# Reading a minibinder interface on a DUF1850 protein

A phenylalanine sits in a loop of our target, a DUF1850 domain-containing protein from Halalkalibacter, close to a leucine and a methionine. Beside them lie more loops and strands bearing tyrosine, histidine and glutamate. The binder facing this surface has 63 residues and three helices.

Target sequence: MAFWRCLFIYPPHLAVNRYVTATDYLQLYDQTEGKVIWESPIIAEETFYHEYTHSVALTPVREYYKMNTEGNMVATESWVQSFGAGVPYERKDKLLYIDGFYVIEEEREVEALTIMPSSLFPHSFYFKENTVDLTTYEGHKLHIRIVRQ

Starting binder: MSKEELEEILEELRELMILWEEKGGSYDLEKAPEDVTNEELKEYIIEEMGIKTFEEYVERIKQ

Predicted starting complex, target first:
């Protein structure tokens, strides 16, 4: 429709309408305290991960996620150093070995990730240049989630 | 190390094992983590890690 092309130059209220769009936020939500403890804007295909010491294997685990084009949180990779009891992924045919880790690729939507940080098993969260030491929230139930605001 | 401290570590471990199963992980246990006794949990850790005592596990996680 050529009519709308004629309007593209002028109206400030169309610019205002562009600013009314929703923004997606990656959040660390403290369910125990009922508040957001950290958040950042996130756009499609941006990735984040967390790293923790597995309480039984006592080796590092990294779990990678992204936001997809629909604004949903998607699990994409798990990095583990052993396949002892407790490896959560069934798609071992997509296995790589990088820097001493087995890398398990997947693409699975998740609504949120529940974590319970512990001072005994170090736990950190990473997004872009941000690092959050989750161990300081020992004894709390946290959610890693994406919300549209 | 007190018995109370030991029991707190076992309960924390149990909670973490429950969360691991919720995301699709598993443990070689006869029962779900919430249903095994503390003694059964200690024996699982001893066997899984190839150590002699549960106190050895506690020493490793506290370093």
């Amino acid at each position: 429709m050529a009519f709308w092309r004629c309007l593209f130059i002028y109206p400030p209220h169309l610019a205002v309408n562009r600013y009314v769009t929703a923004t997606d936020y990656l959040q660390l939500y403290d369910q125990t305290e009922g508040k957001v403890i950290w958040e950042s804007p996130i756009i499609a295909e941006e990735t984040f991960y967390h790293e923790y010491t597995h309480s039984v294997a006592l080796t590092p685990v990294r779990e990678y996620y992204k936001m997809n084009t629909e604004g949903n949180m998607v699990a994409t990779e798990s990095w583990v150093q052993s396949f002892g009891a407790g490896v959560p992924y069934e798609r071992k045919d997509k296995l790589l070995y990088i820097d001493g880790f087995y890398v398990i690729e997947e693409e699975r939507e998740v609504e949120a990730l529940t974590i319970m940080p512990s001072s005994l098993f170090p736990h950190s969260f990473y997004f872009k240049e941000n690092t959050v030491d989750l161990t300081t929230y020992e004894g709390h139930k946290l959610h890693i989630r994406i919300v549209r605001q | 190390m007190s018995k109370e401290e030991l029991e707190e570590i076992l309960e924390e471990l149990r909670e973490l094992m429950i969360l691991w199963e919720e995301k699709g992980g598993s443990y070689d246990l006869e029962k779900a983590p919430e249903d095994v006794t503390n003694e059964e949990l200690k024996e699982y850790i001893i066997e899984e890690m190839g150590i002699k005592t549960f106190e050895e596990y506690v020493e490793r996680i506290k370093q």

Every structure and outcome here is a computed prediction, untested by experiment. Each trial mutates the incumbent, meaning the best design so far, and is compared with it.

At the start, the binder's first helix runs past target F121, M116 and Y52. The following loop approaches target G86, while the second and third helices meet target V56 and L58.

## The hydrophobic patch and the loop after helix 1

Trial 1 makes I9F and I61F, and binding is predicted to worsen sharply. Binder I9, in helix 1, only grazes target L120, while I61, in helix 3, rests against target L58 and F121. The variant cannot be placed reliably on the target. Phenylalanine preserves hydrophobicity but adds a rigid ring, so crowding at either position is plausible.

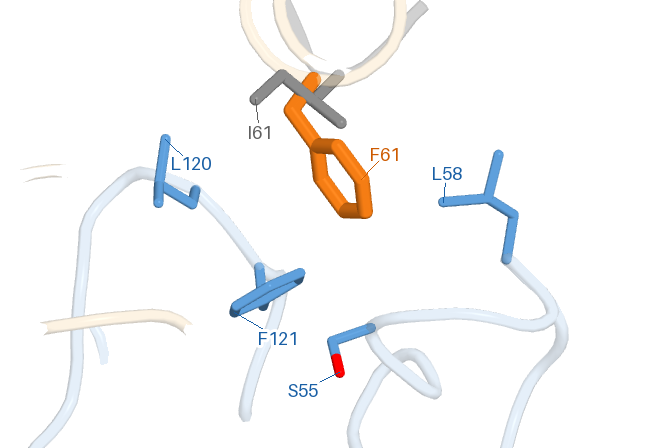
Binder I61F near target L58, L120 and F121, with the old side chain gray, the new one orange and target residues blue. Here and below, any dashes link polar atoms that lie close in one sampled model; some don't hold up in repeat predictions, and the text doesn't count them.

In trial 2, with G25M and M49N introduced, predicted affinity falls steeply. Binder loop residue G25 skims target G86, V87 and P88, and M49 in helix 2 leans on target L58. No dependable complex emerges. Asparagine is a short, polar substitute for a leucine's packing partner, but methionine in the loop could also be responsible.

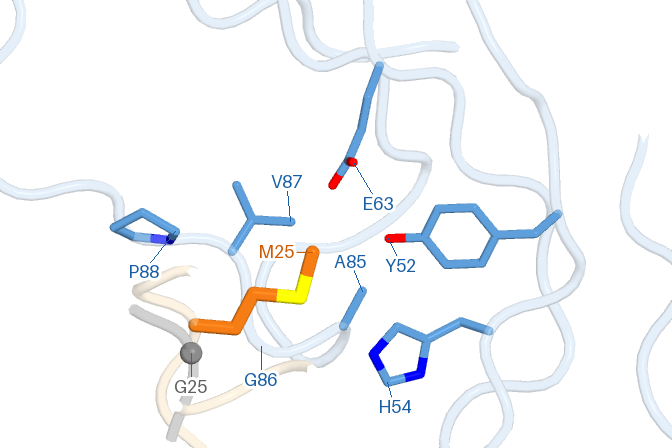
Binder G25M with target E63, G86, V87 and P88.

Trial 3 pairs E15G with Y44F, which is very harmful to modelled binding. Binder E15 lies against target M116, and Y44 in helix 2 brushes target V56 and A85. The variant's placement is uncertain. Glycine removes a side chain and tends to loosen a helix, making it the likelier culprit, though the missing tyrosine hydroxyl is not tested separately.

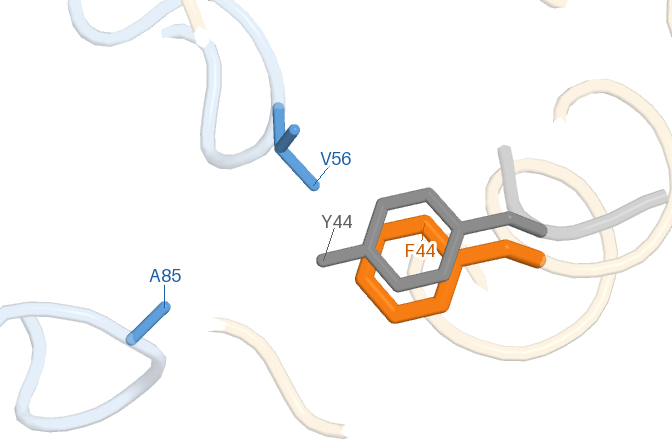
Binder Y44F with target V56 and A85.

The trial 4 variant carries E12I and G25H, and the predicted verdict is stabilizing for binding. Binder E12, in helix 1, hydrogen bonds to target S118; isoleucine gives that up for light contact with target M116, S118, L120 and F121. In the loop, H25 settles against target P88, which glycine hardly reached, while binder S26 loses its backbone hydrogen bond to target G86. Added packing may outweigh the lost bonds. Both mutations enter the incumbent.

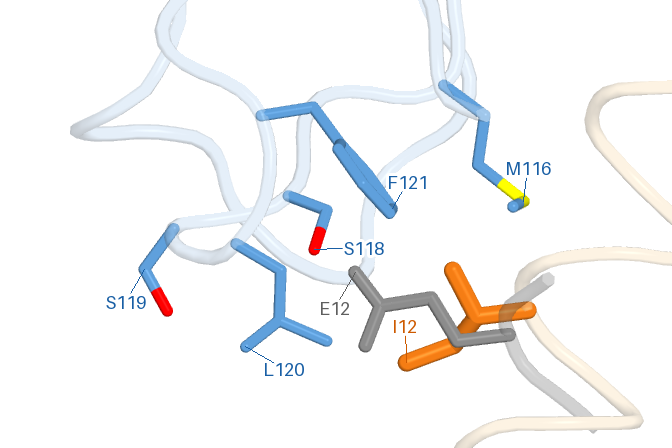
Binder E12I with target M116, S118, L120 and F121.

## Helix 1 and the strands around target Y52

Trial 5 tests L16E with L19E, and predicted affinity goes far down. Binder L16 covers target M116 and F121, and L19 meets target T114 and M116. The model finds no convincing arrangement for the variant. Burying carboxylates against this largely nonpolar surface would cost them their water, a likely reason for the loss.

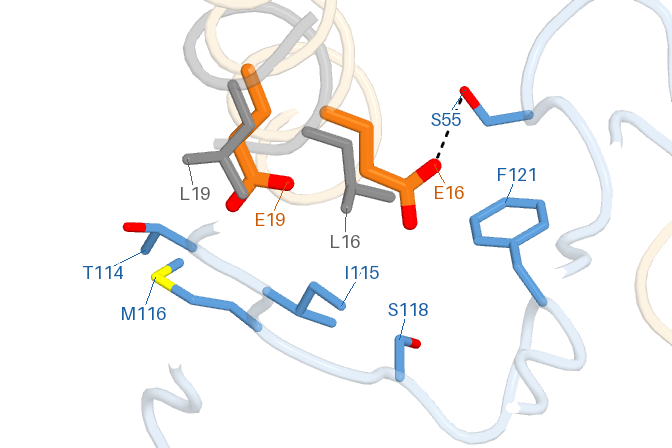
Binder L16E and L19E with target T114, M116 and F121.

In trial 6, K23W and S26Y, within the binding region, strongly disfavor predicted binding. Binder K23, late in helix 1, hydrogen bonds to target Y52 and forms a salt bridge with target E63. Tryptophan loses both, although it contacts target H50, Y52 and I115 and bonds to the target's T114 backbone. Binder residue 26 only grazes target G86 before and after, and binder E48 leaves target A85. The extra aromatic surface may not repay the lost polar interactions.

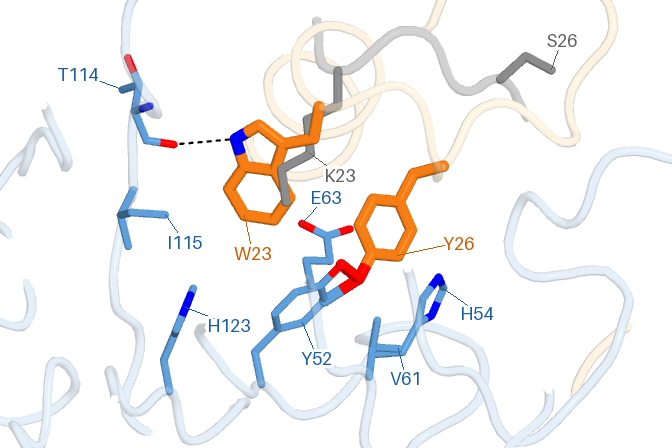
Binder K23W and S26Y with target Y52, E63, T114 and I115.

Trial 7 makes K23R alone, and modelled binding improves. Arginine keeps the hydrogen bond to target Y52 and the backbone bond to target R108, and adds one to the target's T114 backbone. The salt bridge to target E63 is absent here, but binder H25 now hydrogen bonds to that glutamate. Binder W20 shifts from target G86 toward Y52 and V61, and binder L16 leaves target M116. Tryptophan also reached T114, so arginine's advantage may lie in extending its reach while keeping the charge and the Y52 bond. R23 is carried forward.

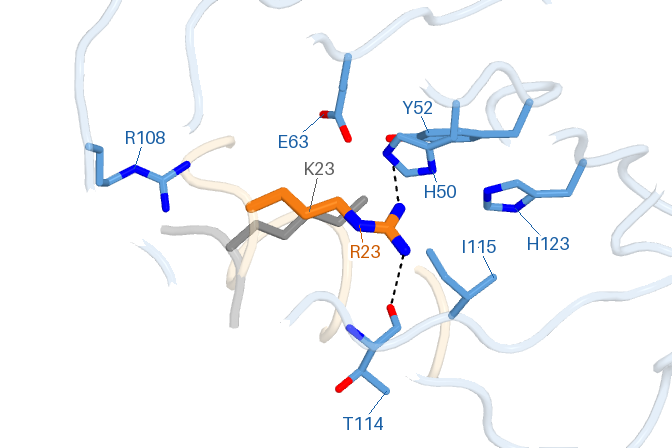
Binder K23R with target H50, Y52, E63, R108 and T114.

## The aromatic residues and their neighbors

In trial 8, with L13I and Y57H introduced, computed affinity drops a long way. Binder L13, in helix 1, contacts target F121. Binder Y57, in helix 3, hydrogen bonds to the target's S55 backbone and lies against target L58. The variant has no trustworthy pose. Histidine is shorter than tyrosine and may fail to reach the backbone, although this pair alone cannot assign the loss.

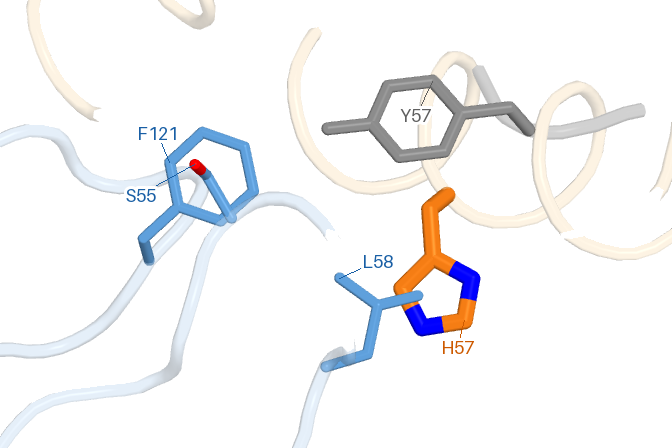
Binder Y57H, overlaid on the earlier design's pose, with target S55, L58 and F121.

Trial 9 restores the original glutamate with I12E, which is very harmful to predicted binding. Binder I12 only lightly touches target S118 and F121. Glutamate recovers the hydrogen bond to S118, while binder Y44 loses contact with target V56. This single mutation shows that the model prefers isoleucine here, perhaps because an exposed hydrogen bond is worth less than keeping charge away from target F121.

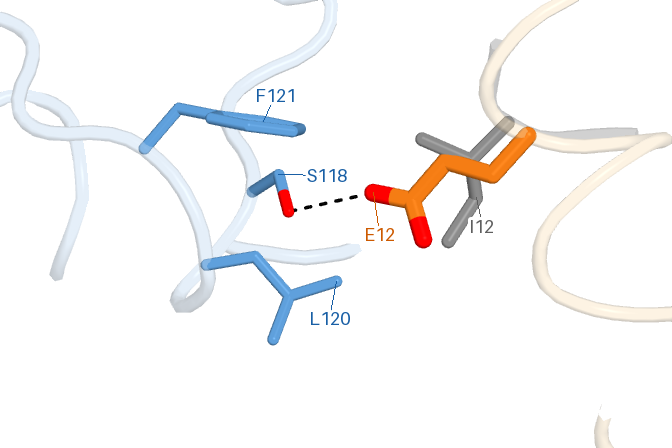
Binder I12E with target S118, L120 and F121.

The trial 10 variant combines L13I and W20Y, and the computed verdict is stabilizing for binding. Binder I13 meets target F121 as leucine did. In helix 1, Y20 keeps tryptophan's contacts with target Y52 and H54 but gives up V61. Elsewhere, binder I9, I12 and M17 come to rest on target L120, F121 and V56 respectively, while binder R23 loses its bond to target T114.

The smaller ring may let the helix seat more closely, though neither mutation can take sole credit. Both join the incumbent. The tolerance of L13I here also points toward Y57H as the problem in trial 8.

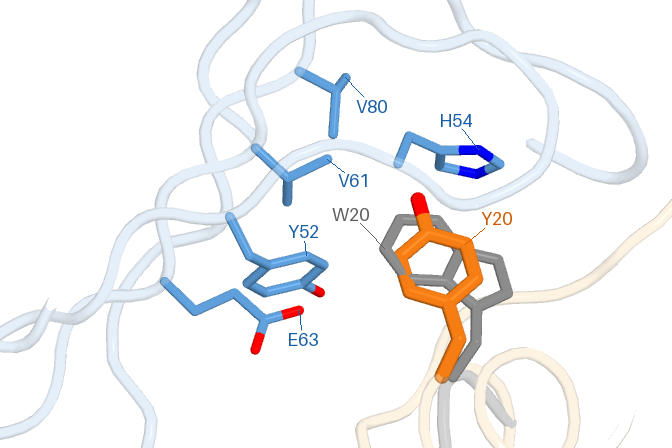
Binder W20Y with target Y52, H54 and V61.

## Helix 3 and the target's S55 to L58 segment

Trial 11 tests I12E with Y57H, and predicted affinity is far lower. In the incumbent, binder I12 contacts target F121, while Y57 hydrogen bonds to the backbone of target S55 and V56 and nestles against V56 and L58. No reliable complex is obtained. Since I12E was already costly alone, this says little more about histidine.

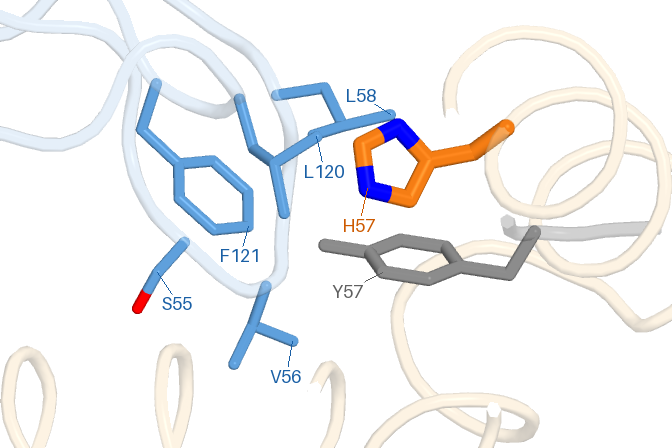
Binder Y57H, overlaid on the earlier design's pose, with target S55, V56 and L58.

In trial 12, H25G and Y57H heavily disfavor modelled binding. Glycine removes the side chain with which binder H25 bonds to target E63, and histidine again replaces the tyrosine reaching the target's S55 and V56 backbone. The pose is unresolved. Y57H has now fared badly with three different partners, which suggests that the tyrosine matters but leaves the worth of H25 open.

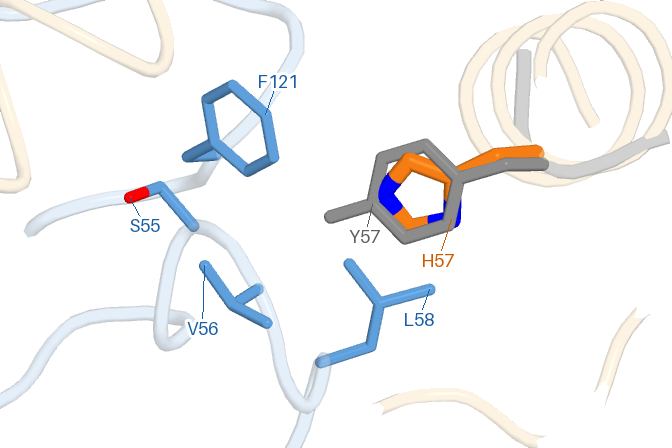
Binder Y57H, superimposed on the earlier design's pose, with target S55, V56, L58 and F121.

Trial 13 makes R60Q and I61Q in helix 3, and binding is predicted to worsen greatly. Binder residue 60 just brushes target L58 in either form. Binder I61 sits among target L58, L120 and F121; glutamine still meets L58 and F121 and bonds to the L120 backbone. Binder I13 and H25 gain contacts, but Y27 leaves target H54, Y44 leaves target V56, and Y57 loses its V56 bond. A polar amide probably suits this hydrophobic cluster poorly, even with a hydrogen bond partner.

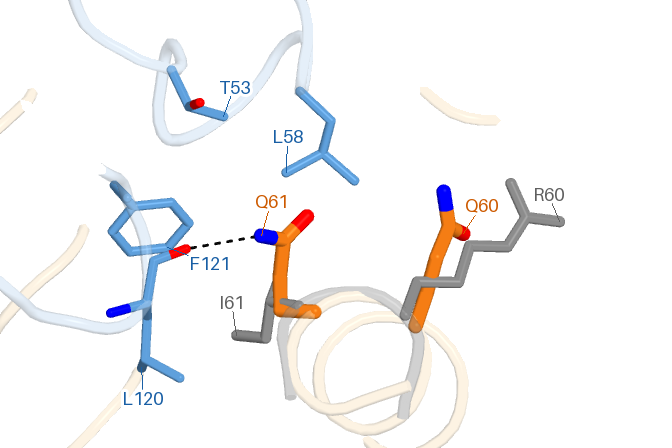
Binder R60Q and I61Q with target L58, L120 and F121.

In trial 14, with Y27W and Y57L introduced, predicted affinity falls markedly. Binder loop residue Y27 rests on target H54, and Y57 holds the target's S55 and V56 backbone. The variant cannot be positioned with confidence. Leucine offers packing but no side-chain hydrogen bond, so this result, like those with histidine, fits a need for tyrosine's reach and hydroxyl. The larger ring at 27 may contribute too.

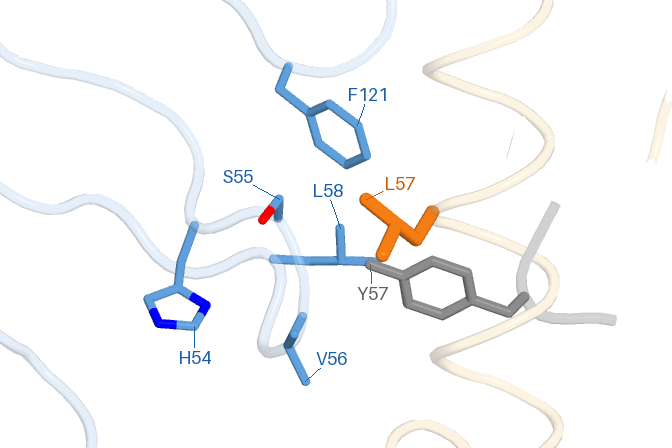
Binder Y57L, laid onto the earlier design's pose, with target S55, V56 and L58.

## Target M116 and the loop around A85

Trial 15 pairs L19E with Y20V, which is highly detrimental to computed binding. Binder L19 lies on target T114 and M116; glutamate instead meets I115 and M116 and bonds to the M116 backbone. Binder V20 retains target Y52 but loses H54. Binder E15 leaves target M116, while H25 gains a bond to target G86. The new bonds apparently cannot offset a charge beside methionine, the missing ring, or both.

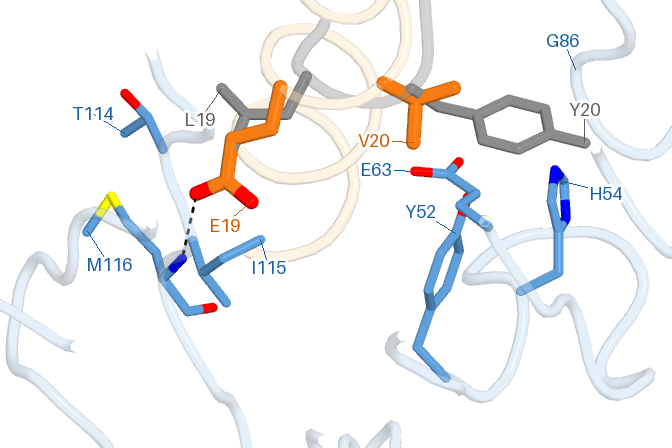
Binder L19E and Y20V with target Y52, H54, T114, I115 and M116.

The trial 16 variant carries L19F and E55D, and the predicted verdict is strongly destabilizing for binding. Binder F19 meets target T114 and M116 just as leucine does, and binder residue 55, in helix 3, has no persistent target contact in either form. Binder R23 trades its bond to target Y52 for one to the T114 backbone, L16 leaves target S55, and Y27 leaves target H54. The mutated residues' own contacts do not explain the loss. Phenylalanine may displace helix 1, or aspartate may weaken helix 3.

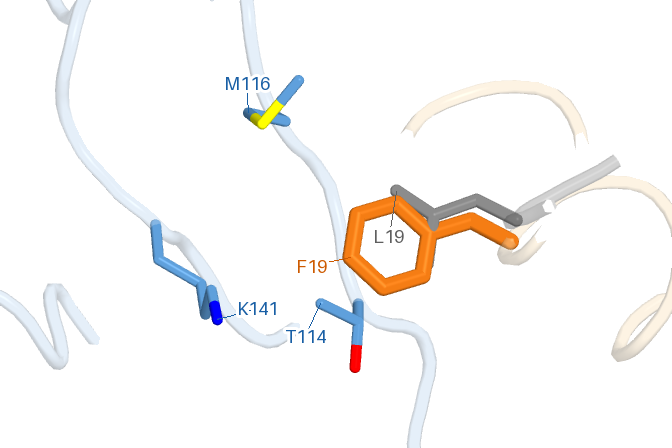
Binder L19F with target T114 and M116.

Trial 17 tests S26N with Y44D, and modelled affinity goes sharply down. Binder S26 hydrogen bonds to the target's A85 backbone, and Y44 lies against target V56. The variant yields no credible placement. Aspartate puts a short, charged group where a ring covered valine, and asparagine may alter the loop's bonding geometry. Either could account for the result.

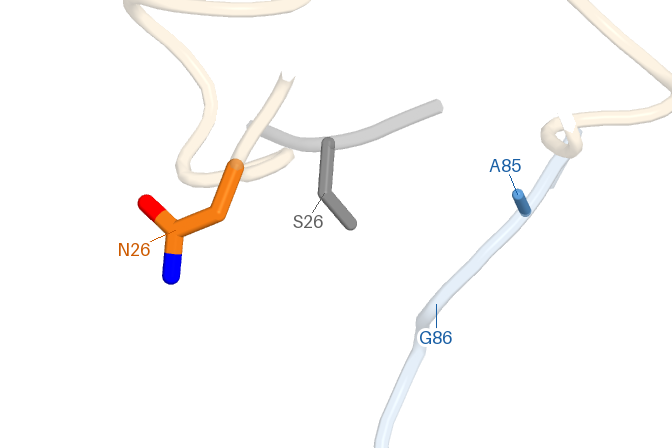
Binder S26N, overlaid on the earlier design's pose, with target A85 and G86.

In trial 18, L19D and D28R strongly disfavor predicted binding. Binder D19 scarcely reaches target T114 and M116, which leucine covers. In the loop, binder D28 contacts target A85, whereas arginine only skims target F83 and G84. Binder S26 gains a bond to the target's G86 backbone, and Y57 loses its bond to target V56. Both mutations thin the local packing, which plausibly explains the drop.

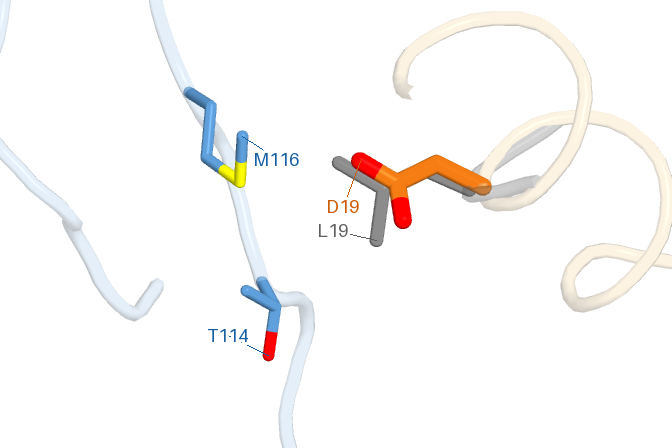
Binder L19D with target T114 and M116.

## The whole interface

The best design comes from trial 10 and carries E12I, L13I, W20Y, K23R and G25H. It is predicted to bind far better than the start, with a confidently modelled interface in which binder R23 also forms a salt bridge to target E63.

Final binder: MSKEELEEILEIIRELMILYEERGHSYDLEKAPEDVTNEELKEYIIEEMGIKTFEEYVERIKQ

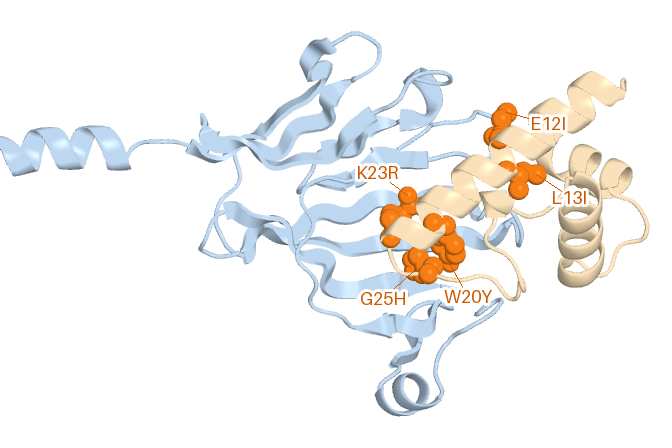
The final complex, with the target pale blue, the binder pale orange and side chains that differ from the start as orange spheres.

The predictions favor aliphatic binder side chains over the target's M116, L120 and F121 patch: isoleucine at 9, 12, 13 and 61, and leucine at 16 and 19. Near target Y52, H54 and E63, they favor tyrosine at binder 20 and arginine at 23, with histidine at 25 as a hydrogen bond partner. Along target S55 to L58, they favor keeping binder Y44 and M49 for packing and Y57 for its bonds to the backbone.

The preferences for I12 and R23 rest on single mutations; the others are inferred from pairs and contacts. The modelled results argue against acidic residues at binder 12, 16, 19 or 44, larger rings at 9, 19, 23 or 61, and trading hydrophobic packing for a new hydrogen bond.